# Designing a minibinder for a Pseudomonas c-type cytochrome

A methionine on a loop of the target, a c-type cytochrome from an unclassified Pseudomonas, draws side chains from every helix of this 64-residue minibinder. All structures and binding changes here are computed, and none is confirmed by measurement.

Target sequence: MWNKFAYACLLAGLGLLATAPAQAQVDGPALYRQHCAKCHGDDGRANNMRGRLLFAQDLGDAKWQEHTSDAEILAAIRNGARMMSGYASKLNLEQQQALVREVRGLRQP

Starting binder: MSEKREKYMERIYNYYISAFENGKVSADELAELFAELYEDYKNDGQDDKARFFKELKKEFEKRA

The two are predicted to dock like this:
Amino acid sequence: MWNKFAYACLLAGLGLLATAPAQAQVDGPALYRQHCAKCHGDDGRANNMRGRLLFAQDLGDAKWQEHTSDAEILAAIRNGARMMSGYASKLNLEQQQALVREVRGLRQP
Amino acid sequence: MSEKREKYMERIYNYYISAFENGKVSADELAELFAELYEDYKNDGQDDKARFFKELKKEFEKRA
Repeated sequence: MWNKFAYACLLAGLGLLATAPAQAQVDGPALYRQHCAKCHGDDGRANNMRGRLLFAQDLGDAKWQEHTSDAEILAAIRNGARMMSGYASKLNLEQQQALVREVRGLRQP
Repeated sequence: MSEKREKYMERIYNYYISAFENGKVSADELAELFAELYEDYKNDGQDDKARFFKELKKEFEKRA
């Protein structure tokens, strides 16, 4: 009983293109409207009654934008701050990073 | 614990009292806002904040 060489030409014919779930894009504007605009306003200026009552940050303020890092914005989204709820258990990291980009887009001239 | 919370709640209290006394908001508007905040914090599991706004809601319903 001798082991023979078994030559199997496996055609790894995966004719399937790797189709990433391309439809899983994060909608930063929708996330902002759902979670943030209630206090910060659609324009990020926190001029609505709820935002003023809770001392929500004016996200459009140019000095605040200049002196606040992306990491600090991300930390506030993840952990909350004072009256602001944290989202670390409710949003994944990609969603949280999309919100950081959305906040940066609210800067006023 | 309660000192830090009291100071922040005092700042909120002073803000809405000033707005109410200066005619910027009505008692009905405040009661509605506090009811919304109560529900949001209750649903978020933040019971201390929810209780704070529940009591404020009751106070301003009496004034309406």

Target Met83 lies beside a hydrophobic patch formed by target Leu53, Leu54 and Phe55. Around them are the target's positively charged Lys38, Arg50, Arg52, Arg82 and Lys90.

A script chooses the edits, and each variant is compared with the working design, the best so far. Residues belong to the binder unless marked as the target's.

## Arg11→His

Q: Is Arg11→His deleterious to binding of the target?

A: Yes, it is predicted to be deleterious. Arg11, on helix 1, lies against target Phe55, whereas the variant has no reliable docked position. Arginine's long chain and flat, charged tip may suit that ring better than histidine does. Arg11 stays.

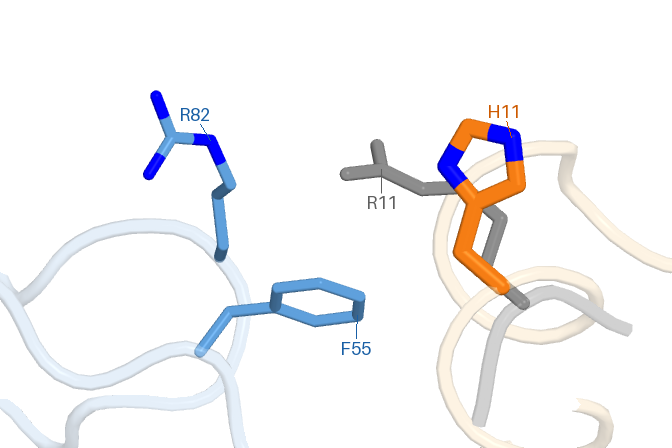
Arg11→His near target Phe55 and Arg82, with the old side chain gray, the new one orange and target residues blue. Dashes in these pictures mark polar contacts in a single prediction; the discussion ignores those that don't recur across predictions.

## Phe53→Ile

Q: Is Phe53→Ile positive, negative or null for affinity?

A: Null, most likely, by the prediction. Either side chain reaches from helix 3 to target Met83, so an aromatic ring seems optional here. Phe52 gains contact with that methionine, while Ile12 loses it. The working design keeps Phe53.

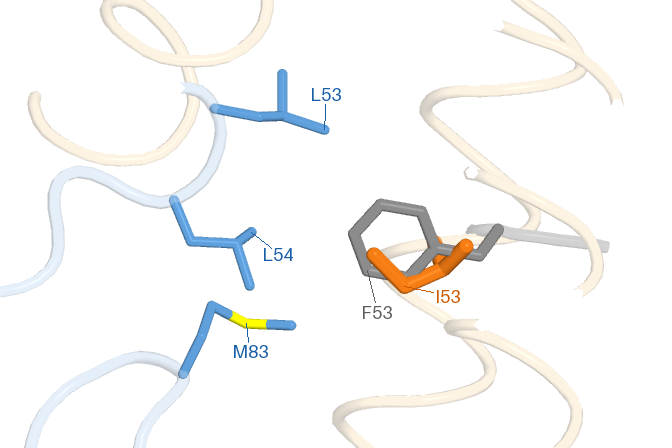
Phe53→Ile with target Leu53, Leu54 and Met83.

## Leu37→His and Lys49→Trp

Q: Is the variant with Leu37→His and Lys49→Trp a stronger binder than the working design?

A: No, it is predicted to be far weaker. Leu37, on helix 2, normally rests against target Arg50, and Lys49, on helix 3, against target Met83. Rigid rings may fit these spaces poorly, but the variant cannot be placed confidently and neither edit can be singled out. Both are dropped.

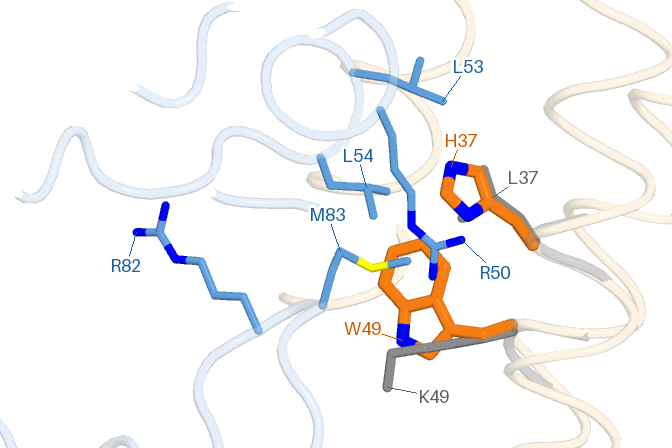
Leu37→His and Lys49→Trp laid onto the earlier design's pose, near target Arg50, Arg82 and Met83.

## Leu37→Tyr and Tyr41→His

Q: Do Leu37→Tyr and Tyr41→His loosen the binder's hold?

A: Yes, the modelled hold is greatly reduced. Tyr41, on helix 2, packs against target Met83 and hydrogen-bonds to its backbone. Histidine may be too short for that job, or tyrosine may crowd target Arg50 where Leu37 fits. With no dependable pose, both ideas remain guesses. Neither edit is kept.

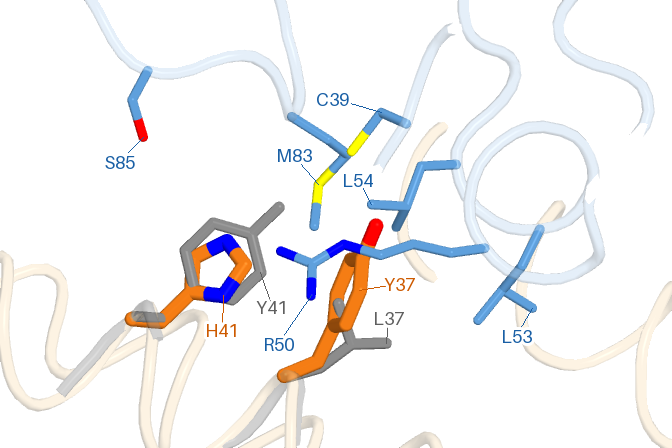
Leu37→Tyr and Tyr41→His laid onto the earlier design's pose, near target Arg50, Met83 and Ser85.

## Tyr15→Trp

Q: Does Tyr15→Trp harm binding?

A: No, it is predicted to be about neutral. Tyr15, on helix 1, covers target Arg52 and Leu53. Tryptophan keeps the arginine contact and trades the leucine for target Phe55, apparently an even exchange. Tyr15 remains.

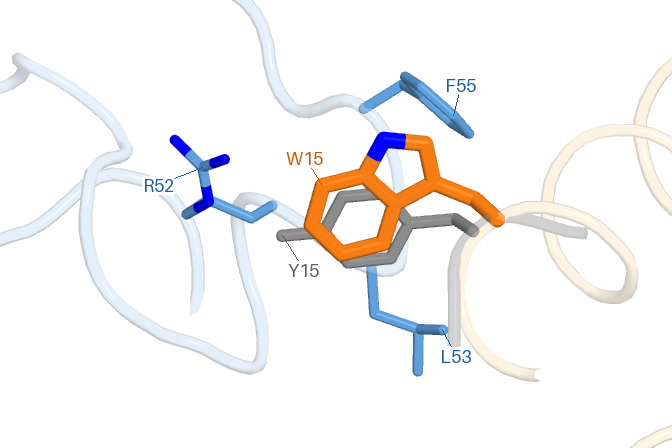
Tyr15→Trp with target Arg52, Leu53 and Phe55.

## Tyr16→Val

Q: How does Tyr16→Val rate for affinity?

A: Positive, most likely, in the model. Valine, like tyrosine, touches target Leu53 from helix 1. Leu33 loses that leucine, but Phe53 now reaches both it and target Leu54. The smaller side chain may let the hydrophobic patch settle further into the binder. Val16 joins the working design.

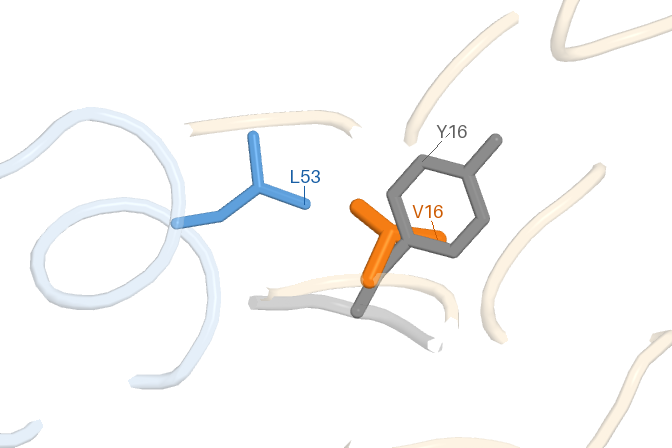
Tyr16→Val with target Leu53.

## Val16→Phe and Glu29→Lys

Q: Do Val16→Phe and Glu29→Lys make a stronger binder?

A: No, a weaker one is predicted. Phe16 still meets target Leu53, and Leu33 regains it, but Phe34 and Phe53 lose it. On helix 2, Glu29 has no stable contact, and lysine only grazes target Met49. Added bulk or added positive charge could be responsible. Both edits are set aside.

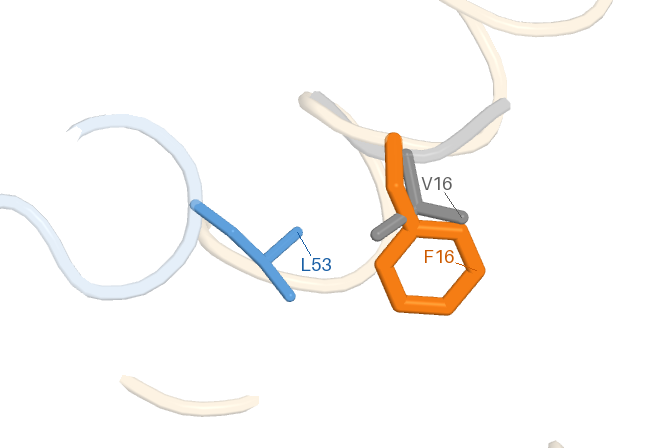
Val16→Phe with target Leu53.

## Tyr8→Gln

Q: Does Tyr8→Gln reduce the hold on the target?

A: No, the computed hold becomes much firmer. In the working design, Tyr8 on helix 1 hydrogen-bonds to the backbone of target Leu54 and touches target Phe55, Arg82 and Met83. Glutamine retains only the methionine contact, so the contacts do not explain the gain. Perhaps a slim, flexible side chain fits with less strain. Gln8 is carried forward.

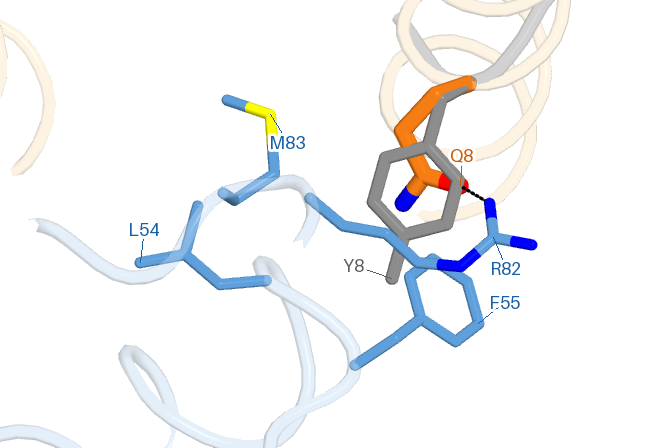
Tyr8→Gln with target Leu54, Phe55, Arg82 and Met83.

## Glu36→Met

Q: Is Glu36→Met deleterious?

A: Yes, severely so in the prediction. Glu36, on helix 2, only brushes target Arg50, and methionine finds no lasting partner. Met9 also loses target Met83, and Arg11 comes near the like-charged target Arg82. These shifts hardly account for so large a drop, but glutamate may attract the basic surface from a distance. Glu36 stays.

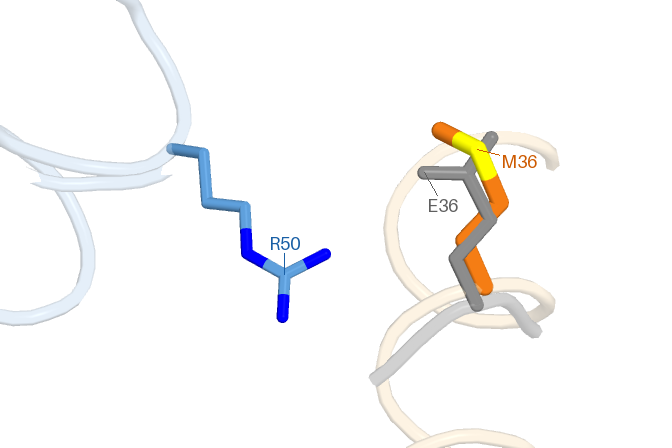
Glu36→Met with target Arg50.

## Val16→Trp

Q: Is Val16→Trp positive, negative or null for affinity?

A: Strongly negative, the model suggests. Valine touches only target Leu53. Tryptophan adds target Met49 and Arg52, plus a hydrogen bond to the leucine's backbone. However, Tyr15 loses target Arg52 and Leu53, so the big ring seems to gain contacts at its neighbor's expense. Val16 is retained.

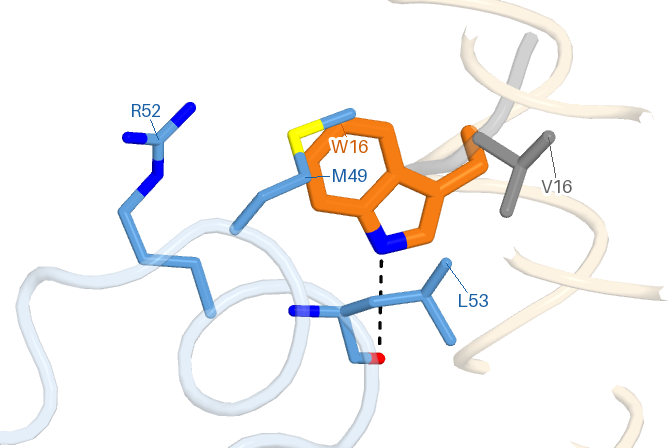
Val16→Trp with target Met49, Arg52 and Leu53.

## Phe34→His and Leu37→Phe

Q: Does the variant with Phe34→His and Leu37→Phe bind more strongly?

A: No, it is expected to bind far more weakly. These helix 2 residues normally meet target Leu53 and Arg50, respectively, but the variant has no trustworthy pose. Histidine's polarity may be unwelcome beside the target leucine, or phenylalanine may be too bulky beside the arginine. Neither edit goes forward.

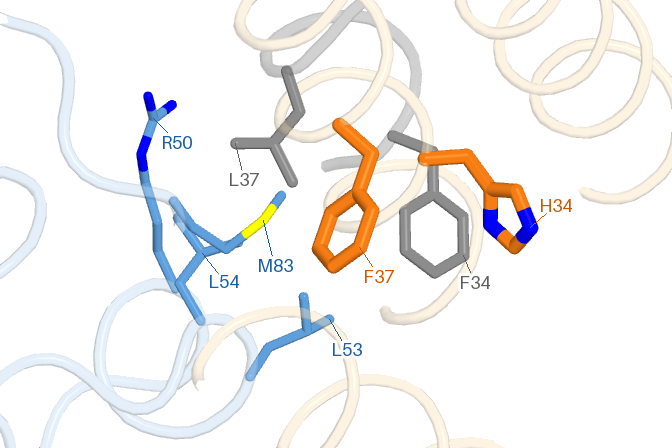
Phe34→His and Leu37→Phe laid onto the earlier design's pose, near target Arg50, Leu53 and Leu54.

## Arg11→His alongside Gln8 and Val16

Q: Does Arg11→His loosen the hold of the current working design?

A: Yes, the predicted hold is much reduced. Histidine does reach target Phe55, as arginine does. Yet Tyr15 loses that ring, and Phe34 and Phe53 lose target Leu53. The shorter side chain may shift how the whole patch sits. Arg11 is kept.

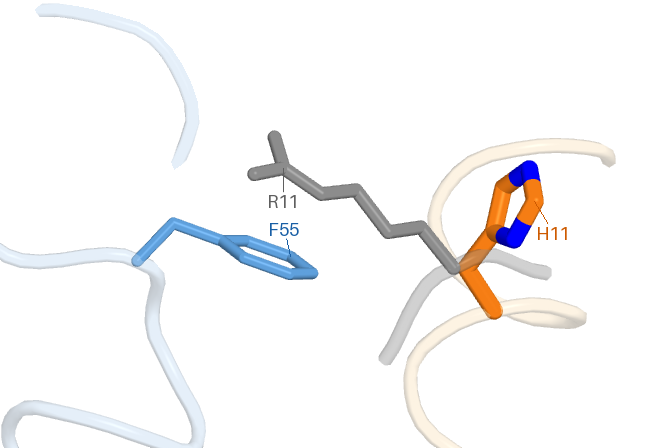
Arg11→His with target Phe55.

## Val25→Asn and Leu37→Glu

Q: Are Val25→Asn and Leu37→Glu deleterious together?

A: Yes, highly deleterious as modelled. Val25, in a loop, packs against target Met49, which asparagine hardly reaches. Glu37 keeps leucine's contact with target Arg50 and adds a salt bridge, but Ile12, Phe34 and Phe53 all lose target Leu53. The new charge pair apparently cannot make up for disturbed hydrophobic packing, whichever edit causes it. Both are discarded.

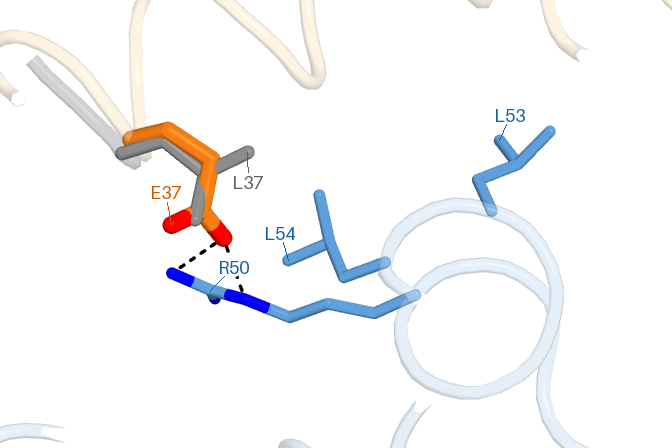
Leu37→Glu with target Arg50, Leu53 and Leu54.

## Arg11→His and Glu36→Met

Q: How do Arg11→His and Glu36→Met rate as a pair?

A: Strongly negative for predicted affinity. The edits replace the arginine on target Phe55 and the glutamate near target Arg50, and no convincing pose emerges. Each is unfavorable alone, and neither rescues the other. The working design is unchanged.

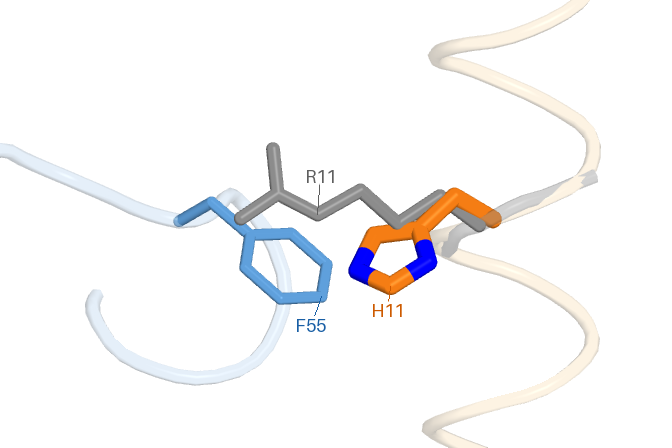
Arg11→His laid onto the earlier design's pose, beside target Phe55.

## Asp44→Met and Gln46→Glu

Q: Is the variant with Asp44→Met and Gln46→Glu a stronger binder?

A: Yes, it is predicted to be stronger. Asp44, on helix 2, hydrogen-bonds to target Ser85 and forms a salt bridge with target Lys90. Methionine gives up those bonds and instead lies against both residues and target Tyr87. In the following loop, Glu46 preserves glutamine's hydrogen bond to target Ser85 and also packs against it.

The pair may add nonpolar contact while keeping a negative charge nearby, though the credit cannot be divided. Both edits enter the working design.

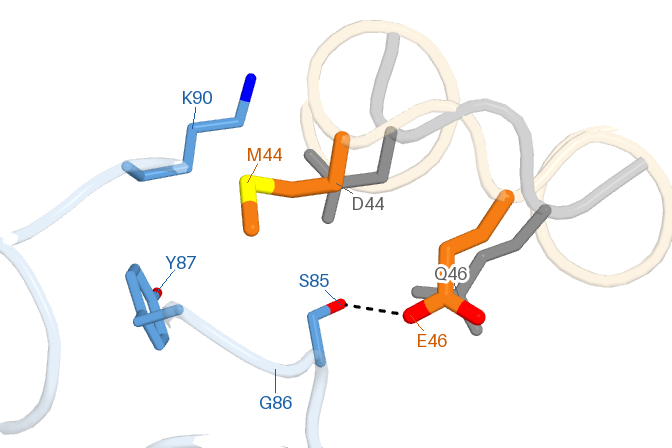
Asp44→Met and Gln46→Glu with target Ser85, Gly86, Tyr87 and Lys90.

## Val16→Trp and Glu36→Met

Q: Do Val16→Trp and Glu36→Met weaken the hold?

A: Yes, the computed hold falls sharply. Trp16 adds a backbone hydrogen bond at target Leu53, and Met36 packs against target Arg50, which glutamate only skims. Meanwhile, Ile12 loses target Leu53, and Tyr15 loses both its packing and its hydrogen bond with target Arg52. Crowding and lost charge may both contribute. Neither edit is adopted.

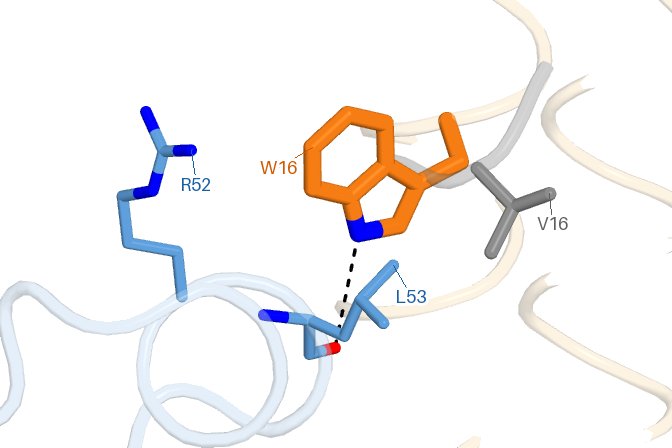
Val16→Trp with target Arg52 and Leu53.

## Arg11→His and Val16→Trp

Q: Is combining Arg11→His with Val16→Trp deleterious?

A: Yes, a large loss is predicted. His11 keeps contact with target Phe55, and Trp16 with target Leu53. The edit at 11 removes a like-charge pairing with target Arg82, but any relief appears outweighed. Tyr15 again loses its packing against target Arg52, as in every variant carrying Trp16. Both edits are dropped.

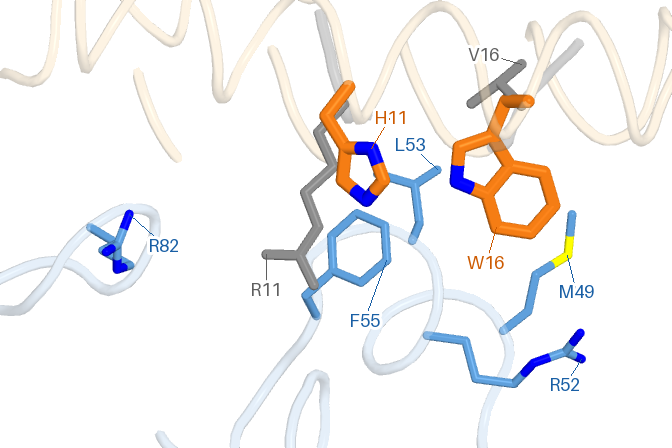
Arg11→His and Val16→Trp with target Arg52, Leu53, Phe55 and Arg82.

## The final design

The best design overall carries Tyr8→Gln, Tyr16→Val, Asp44→Met and Gln46→Glu. It is predicted to bind far better than the starting binder, and its interface is modelled with confidence.

Final binder: MSEKREKQMERIYNYVISAFENGKVSADELAELFAELYEDYKNMGEDDKARFFKELKKEFEKRA

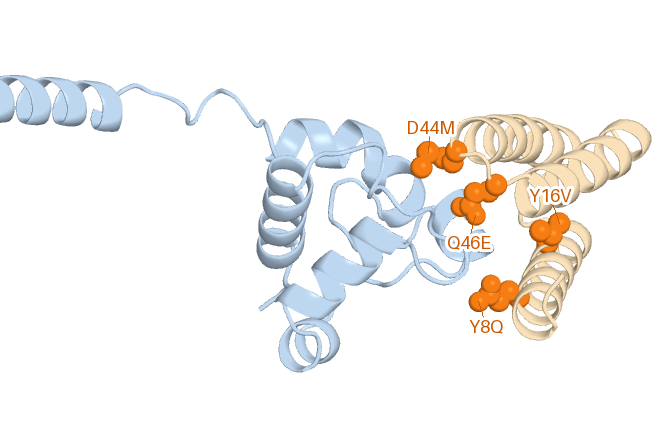
The final complex, with the target pale blue, the binder pale orange and the side chains that differ from the start as orange spheres.

## What this target wants from a binder

The predictions favor a snug hydrophobic surround for target Leu53 and Met83. Ile12 and Phe53 touch both. Tyr15, Val16 and Phe34 complete the cover of the leucine, while Tyr41 and Lys49 flank the methionine and hydrogen-bond to the backbone of its loop. Val25 rests on target Met49.

On helix 1, they favor small valine at 16, glutamine over tyrosine at 8, and arginine at 11 against target Phe55. Tryptophan at 15 and isoleucine at 53 each appear tolerable in the starting design.

Along the basic rim, they favor keeping Glu36 and Leu37 near target Arg50. Asp40, which is never varied, forms salt bridges with that arginine and target Lys38. Met44 and Glu46 together suit the target's Ser85, Tyr87 and Lys90.

The predictions argue against histidine at 11, aromatic bulk at 16 and methionine at 36. Replacing Leu37 also fares badly every time, though always alongside another edit. An extra hydrogen bond or salt bridge appears to be a poor trade when it comes with disturbed packing around target Arg52 and Leu53.